# Nanobody replacements at an acidic site on a DUF3870 protein

This site on a DUF3870 domain-containing protein from Fusobacteriia posed a mixed chemical problem. Carboxylates, which are costly to strip of water, surrounded exposed leucine and isoleucine side chains, so a binder had to cover the greasy patch without stranding the charges.

Target sequence: MEKRIVYVSGYGKAHEKSAITKIYGIFALGMTVDAETDEILEVEGSLVLDITKNFLKNLLIGEKITNEKVIIDKINNLYFGASKKAFIVAYKDSLRRYREKIIY

Starting nanobody: DVQLVESGGGLVQPGGSLRLSCAASGFISDIYRQGWFRQAPGKEREFIGAIYVSIGRTFYAVSVKGRFTISRDNSKNTLYLQMNSLRPEDTAVYYCAAKLRGRGGGREYFDYWGQGTLVTVSS

Co-folded model of the target and the binder:
Amino acid sequence: MEKRIVYVSGYGKAHEKSAITKIYGIFALGMTVDAETDEILEVEGSLVLDITKNFLKNLLIGEKITNEKVIIDKINNLYFGASKKAFIVAYKDSLRRYREKIIY
Amino acid sequence: DVQLVESGGGLVQPGGSLRLSCAASGFISDIYRQGWFRQAPGKEREFIGAIYVSIGRTFYAVSVKGRFTISRDNSKNTLYLQMNSLRPEDTAVYYCAAKLRGRGGGREYFDYWGQGTLVTVSS
Repeated sequence: MEKRIVYVSGYGKAHEKSAITKIYGIFALGMTVDAETDEILEVEGSLVLDITKNFLKNLLIGEKITNEKVIIDKINNLYFGASKKAFIVAYKDSLRRYREKIIY
Repeated sequence: DVQLVESGGGLVQPGGSLRLSCAASGFISDIYRQGWFRQAPGKEREFIGAIYVSIGRTFYAVSVKGRFTISRDNSKNTLYLQMNSLRPEDTAVYYCAAKLRGRGGGREYFDYWGQGTLVTVSS
């Protein structure tokens, strides 16, 4: 593998509590990133529906992983799935790992 | 320098299909992404989509909603745009563009541009 292309992952967890049920939302996000340009080249999430998987790809591929405001704005304004909060947490987790790994 | 030449434009009826080509020449080994844009009369240039040359990954503007497909024949250094279910609002000059590795800018930023090819969708 070329040293410029890296894999990062992040996990987001959202807990909903109710008198009847507890609901755990776990979102796994994996990305390959070109460390020279910071551009996201591939992305997958723990998603069930193909339309959601394809939407995720079109949302993130080409964006710089380090452009936090743009990516969070896109998720907030365009992704109206139940896992939105978990998605944002997973992205931030992956960005933290990316910054730690690439700086050195 | 990179030279880009579009071809395949023309007149097509609504609901029809058309495939555009973009031949790249010059210092093509540094091409990192290629993309398609269009510009309708009196409107701003609109991003359609792009492909990462080495891995074949694509992304698209929401406006084309799966009607358009970008592909590339790396052996011929030729970018394609397959347009299906064409509508009158797809009438525009279509431009191909290329981004070299290591340049800045956002995902819709490109360094080199072709001259464009006219697509007219009319009955």

All structures and binding effects here were computed, not measured, and may be mistaken. Numbering runs sequentially along each chain, without an antibody scheme. Every replacement was in the nanobody, and "the parent" means the best design up to that point.

## Tryptophan in place of Tyr32, leucine in place of Lys99

In CDR1, Tyr32 lay against the target's Asp34 and Thr37 and hydrogen-bonded to both, while Lys99 in CDR3 grazed target Glu39. Predicted affinity fell sharply. No reliable binding geometry emerged, but losing a hydroxyl and a positive charge beside carboxylates was a plausible cause.

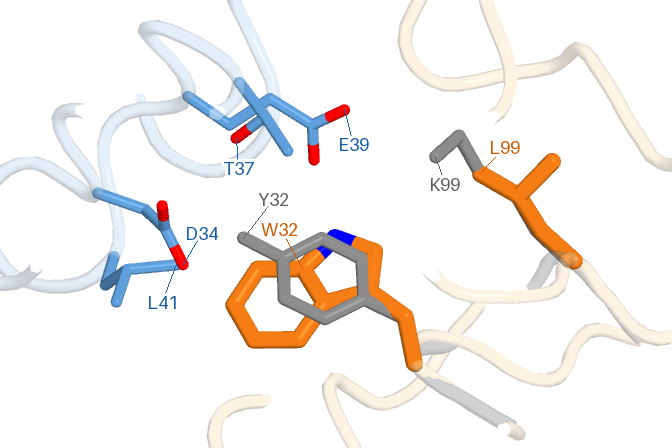
Trp32 and Leu99 overlaid on the parent's pose near target Asp34, Thr37 and Glu39, with old side chains gray, new ones orange and target residues blue. The close-ups each come from a single predicted structure, whose polar contacts are dashed; the text counts only contacts that most of the models share.

## Arginine in place of Phe59, lysine in place of Arg107

Phe59 in CDR2 covered the target's Ile61 and Gly62. Arg107 in CDR3 formed a salt bridge with target Glu63 and hydrogen-bonded to the backbone of Asn58 and Ile61. By the model, this mutant was much less likely to bind, and its placement was uncertain. Lysine keeps the charge but lacks arginine's broad array of hydrogen-bond donors, which may have mattered, as may the lost aromatic ring.

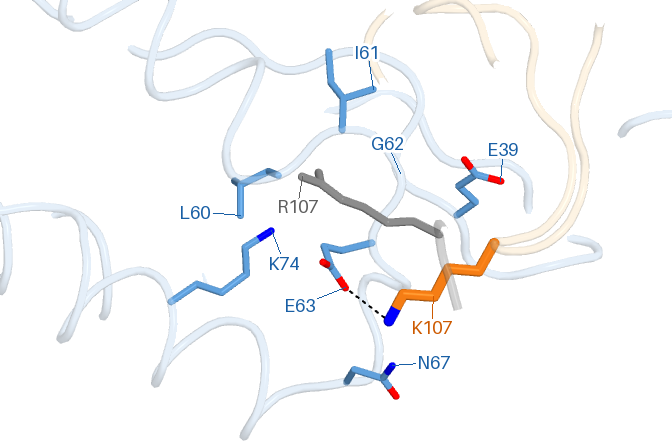
Lysine in place of Arg107, near target Ile61, Gly62 and Glu63.

## Threonine in place of Ile28

Ile28 in CDR1 had no lasting contact with the target. Predicted binding was improved, and this mutant became the parent. Thr28 made no steady contact either, but the binder's Tyr32 now leaned on target Glu39, and its Tyr60 backbone hydrogen-bonded to target Asn58. The effect was presumably indirect, perhaps through loop shape.

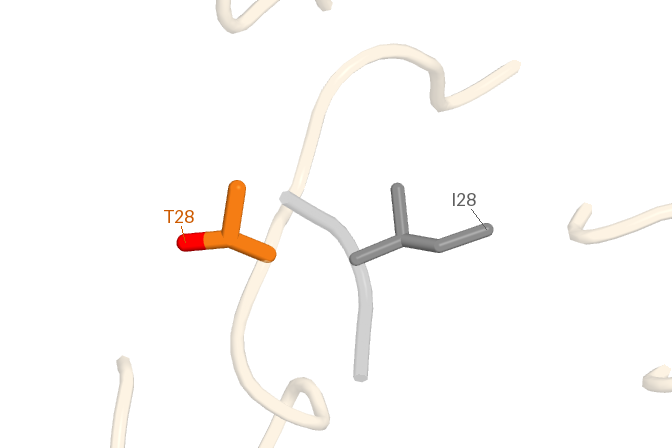
Threonine in place of Ile28, with the old binder overlaid on the new pose and no target residue close enough to draw.

## Aspartate in place of Ser54, serine in place of Arg57

In CDR2, Ser54 hydrogen-bonded to target Glu2, while Arg57 paired with target Glu42, rested on Ile61 and bonded to the Leu41 backbone. Predicted affinity rose, and both replacements were carried forward.

Asp54 formed a salt bridge with target Lys3, and Ser57 kept the backbone bond. The binder's Lys99 also paired with target Glu39, and its Gly105 and Arg107 gained hydrogen bonds to target Lys64 and Leu59, respectively. Either the new charge pair or the smaller side chain may have let CDR3 settle better.

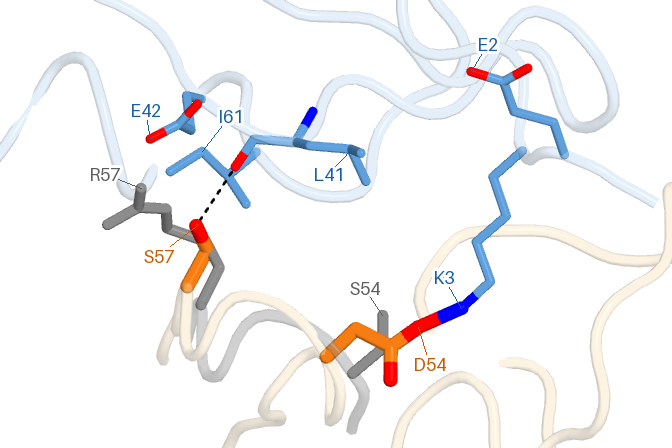
Asp54 and Ser57 with target Glu2, Lys3, Leu41 and Glu42.

## Leucine in place of both Tyr52 and Arg101

Tyr52 in CDR2 hydrogen-bonded to target Glu39 and lay across Leu41, Ile61 and Gly62. Arg101 in CDR3 formed salt bridges with target Asp34 and Glu36. Predicted binding was greatly reduced. The model found no convincing complex, possibly because leucine can satisfy none of those carboxylates.

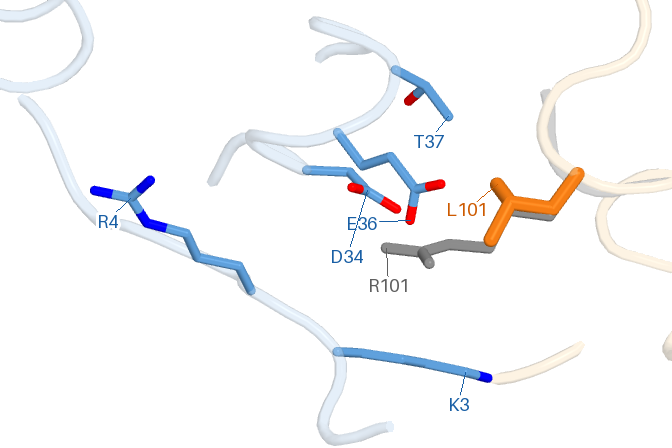
Leucine in place of Arg101, overlaid on the parent's pose near target Asp34 and Glu36.

## Asparagine in place of Tyr52, glutamate in place of Gly104

Tyr52 covered the hydrophobic patch, whereas Gly104 in CDR3 only brushed target Lys64. The mutant was predicted to bind far more weakly. Glu104 gained a salt bridge to Lys64, but Asn52 scarcely reached target Glu39 and Leu41, and the binder's Lys99 and Arg103 let go of target Glu39 and Glu36. An added ion pair apparently could not make up for these losses.

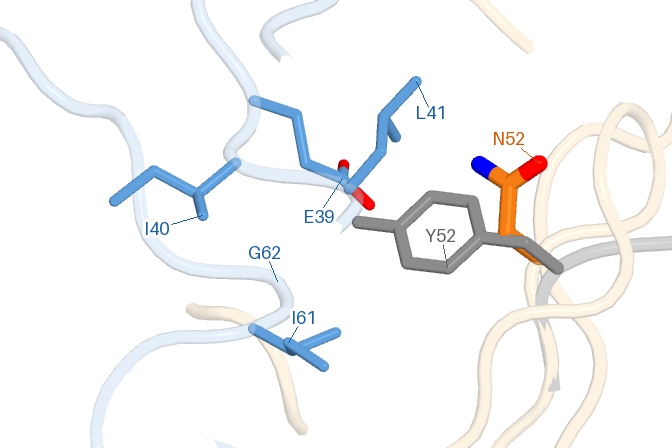
Asparagine in place of Tyr52, near target Glu39, Leu41 and Ile61.

## Asparagine in place of Tyr52, tyrosine in place of Arg101

In the parent, Tyr52 engaged target Glu39 and the hydrophobic patch, and Arg101 held target Asp34 and Glu36. A steep fall in predicted affinity followed, with no dependable pose. The new tyrosine probably replaced neither the charge at 101 nor the ring at 52.

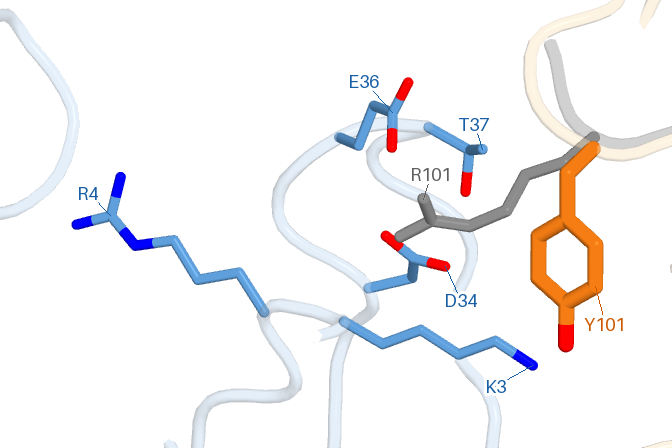
Tyrosine in place of Arg101, overlaid on the parent's pose near target Lys3, Asp34 and Glu36.

## Histidine in place of Tyr32, asparagine in place of Arg101

Tyr32 and Arg101 shared target Asp34 as a partner, also bonding to Thr37 and Glu36, respectively. The model rated binding much less likely. His32 bonded to target Glu39 instead, the binder's Lys99 lost its bridge there, and Asn101 merely grazed target Met1. Leaving Asp34 without either partner was probably costly.

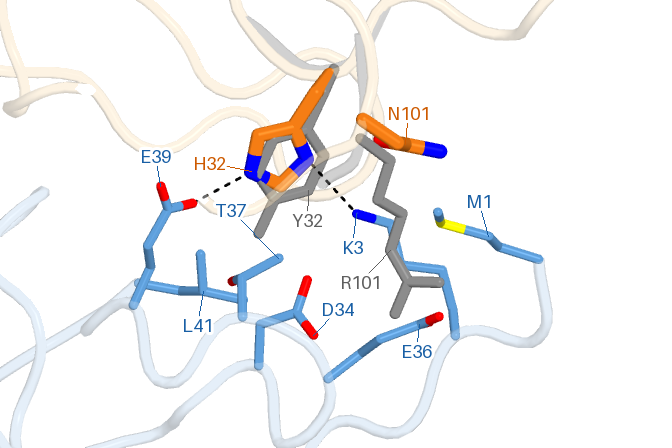
His32 and Asn101 with target Met1, Asp34, Glu36 and Glu39.

## Tryptophan in place of Tyr52, serine in place of Arg101

Tyr52 spanned target Glu39, Leu41 and Ile61, while Arg101 paired with the acidic Asp34 and Glu36. Predicted binding was severely reduced. With no trustworthy pose, the effect of the larger ring could not be separated from that of the missing charge.

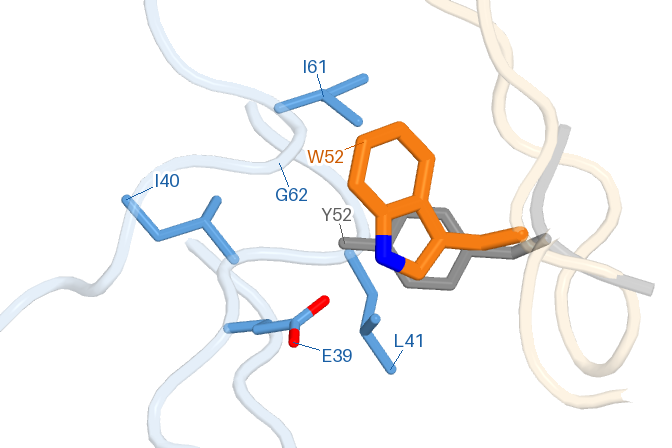
Tryptophan in place of Tyr52, overlaid on the parent's pose near target Glu39, Leu41 and Ile61.

## Tryptophan in place of Tyr52, phenylalanine in place of Ile55

Both original CDR2 residues rested on target Leu41. This mutant was predicted to bind more weakly. Trp52 retained the bond to target Glu39 and the hydrophobic cover, and Phe55 reached target Ile5, Thr32, Leu41 and Glu42. However, the binder's Phe59 left target Gly62, and its Gly105 and Arg107 lost their bonds to target Lys64 and Leu59. The extra bulk may have disturbed the fit elsewhere.

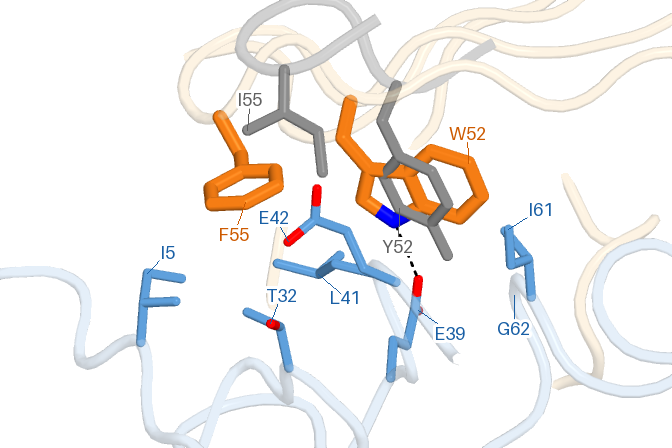
Trp52 and Phe55 with target Ile5, Thr32, Glu39 and Leu41.

## Valine in place of Ile55, arginine in place of Gly102

Ile55 sat on target Leu41, and Gly102 in CDR3 skimmed target Thr37 and Glu39. Predicted affinity rose, making this the new parent. Val55 lay against target Glu42, Arg102 still made only glancing contact, and the binder's Arg103 lost a backbone bond to target Lys64. These contacts did not explain the gain, though added positive charge near an acidic surface may have helped.

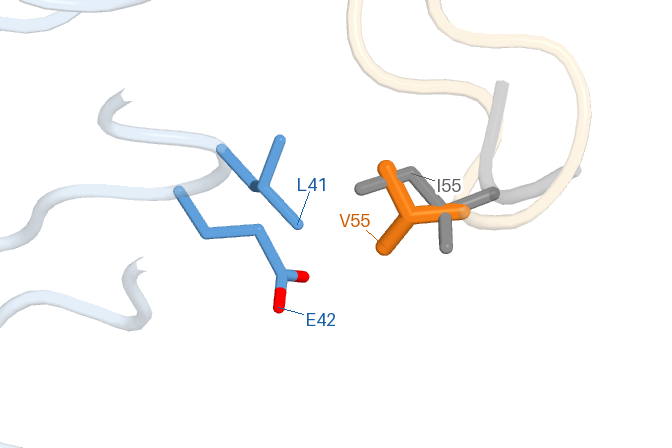
Valine in place of Ile55, beside target Leu41 and Glu42.

## Arginine in place of Val55

Val55 touched target Glu42. With this replacement alone, predicted affinity dropped steeply, and no credible pose remained. A nearby carboxylate did not guarantee a useful salt bridge, perhaps because arginine was too long for the space.

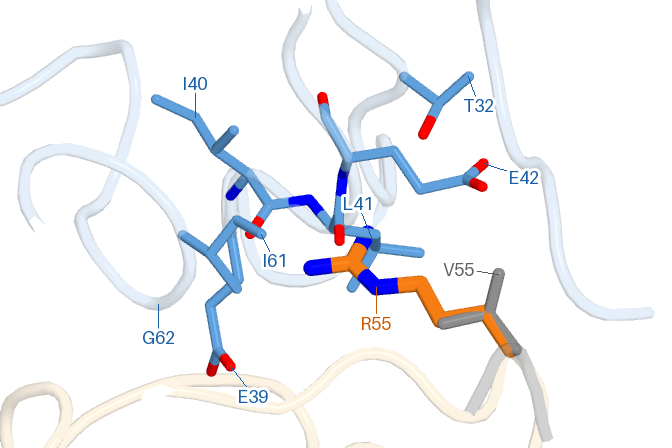
Arginine in place of Val55, overlaid on the parent's pose near target Leu41 and Glu42.

## Glycine in place of both Arg101 and Arg107

Arg101 paired with target Asp34, and Arg107 held target Glu63 and the nearby backbone. Binding became far less likely, by the model. Gly101 had no stable contact and Gly107 only faint ones. The nanobody shifted, and its Tyr32 came away from target Thr37 and Glu39, suggesting that one or both arginines had set its orientation.

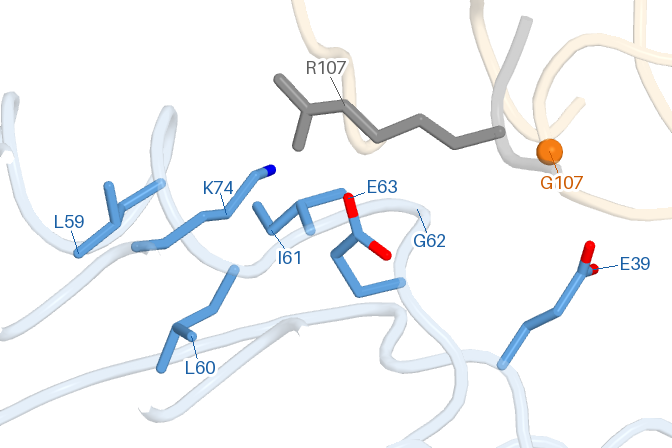
Glycine in place of Arg107, near target Glu39, Gly62 and Glu63.

## Glycine in place of Arg107

Besides pairing with target Glu63, Arg107 lay over Gly62 and bonded to the Asn58 and Ile61 backbone. Its replacement alone greatly reduced predicted binding and left the pose unresolved. Those contacts seemed to outweigh any repulsion from nearby target Lys74, although glycine may also have loosened the loop.

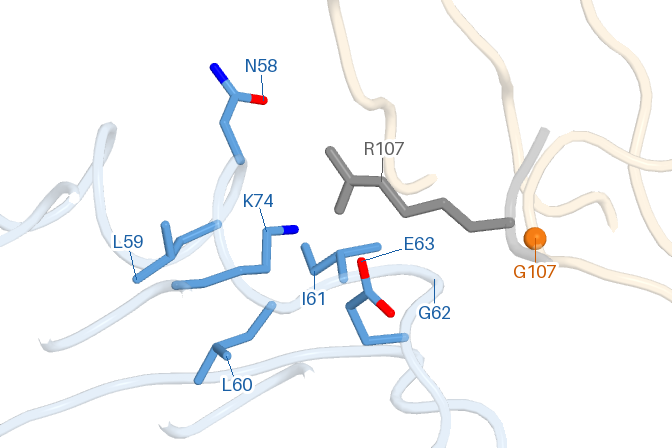
Glycine in place of Arg107, overlaid on the parent's pose near target Asn58, Ile61, Glu63 and Lys74.

## Phenylalanine in place of Tyr32, leucine in place of Arg107

Tyr32 hydrogen-bonded to target Asp34 and Thr37, and Arg107 to the target backbone near Glu63. The mutant was predicted to bind much more weakly. Phe32 still lay against target Asp34, Thr37 and Glu39, and Leu107 against Gly62, but the polar bonds at both positions were gone. Nonpolar contact was apparently a poor substitute.

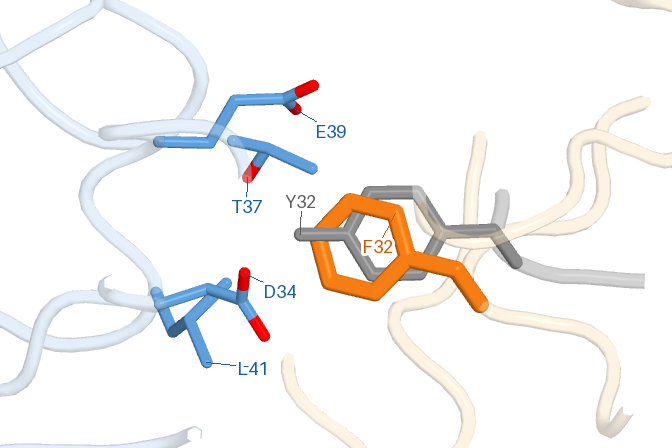
Phenylalanine in place of Tyr32, near target Asp34, Thr37, Glu39 and Leu41.

## Isoleucine in place of Ser57, glutamine in place of Gly105

Ser57 bonded to the target's Leu41 backbone, and Gly105 used its own backbone to bond to target Lys64. Predicted affinity fell a long way. Ile57 nestled against target Leu41, Glu42 and Ile61 without the hydrogen bond, while Gln105 made little contact and the binder's Gly104 took over the bond to Lys64. The lost hydroxyl or reduced loop flexibility could have been responsible.

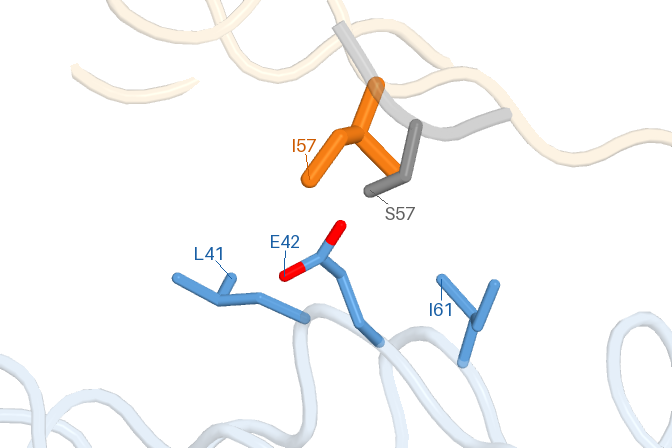
Isoleucine in place of Ser57, near target Leu41, Glu42 and Ile61.

## The design with Thr28, Asp54, Val55, Ser57 and Arg102

The best design overall carried these five replacements. It was predicted to bind far more tightly than the starting nanobody, with moderate confidence in the modelled interface.

Final sequence: DVQLVESGGGLVQPGGSLRLSCAASGFTSDIYRQGWFRQAPGKEREFIGAIYVDVGSTFYAVSVKGRFTISRDNSKNTLYLQMNSLRPEDTAVYYCAAKLRRRGGGREYFDYWGQGTLVTVSS

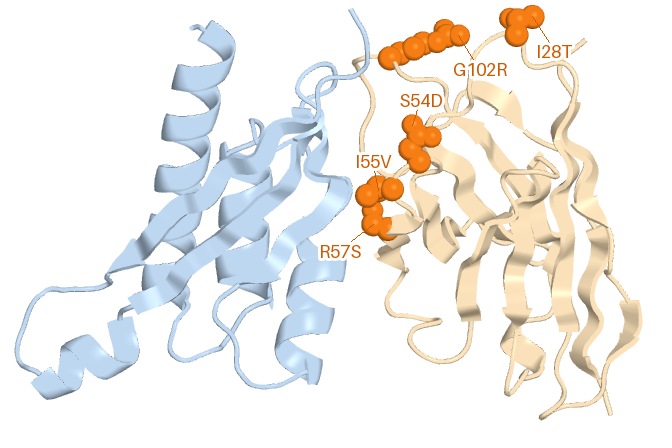
The whole final complex, with the target pale blue, the binder pale orange and side chains that differ from the start as orange spheres.

## What this target wants from a binder

The predictions favored aromatic cover from the binder's Tyr52 and Phe59 over the patch formed by target Leu41, Ile61 and Gly62, surrounded by partners for the acids. Binder Tyr32 and Arg101 served target Asp34, while binder Arg33, Tyr52 and Lys99 served target Glu39. Arginine at 107, engaging both target Glu63 and the backbone, had the clearest support because it was also replaced alone. Evidence for tyrosine at 32 and 52 and arginine at 101 came only from paired replacements.

Elsewhere in the binder, the model preferred threonine at 28, aspartate at 54 together with a small hydrogen-bonding serine at 57, and compact valine at 55 together with arginine at 102. It disfavored arginine at 55, combinations that added bulk to CDR2, and those that traded hydrogen bonds or salt bridges for nonpolar contact.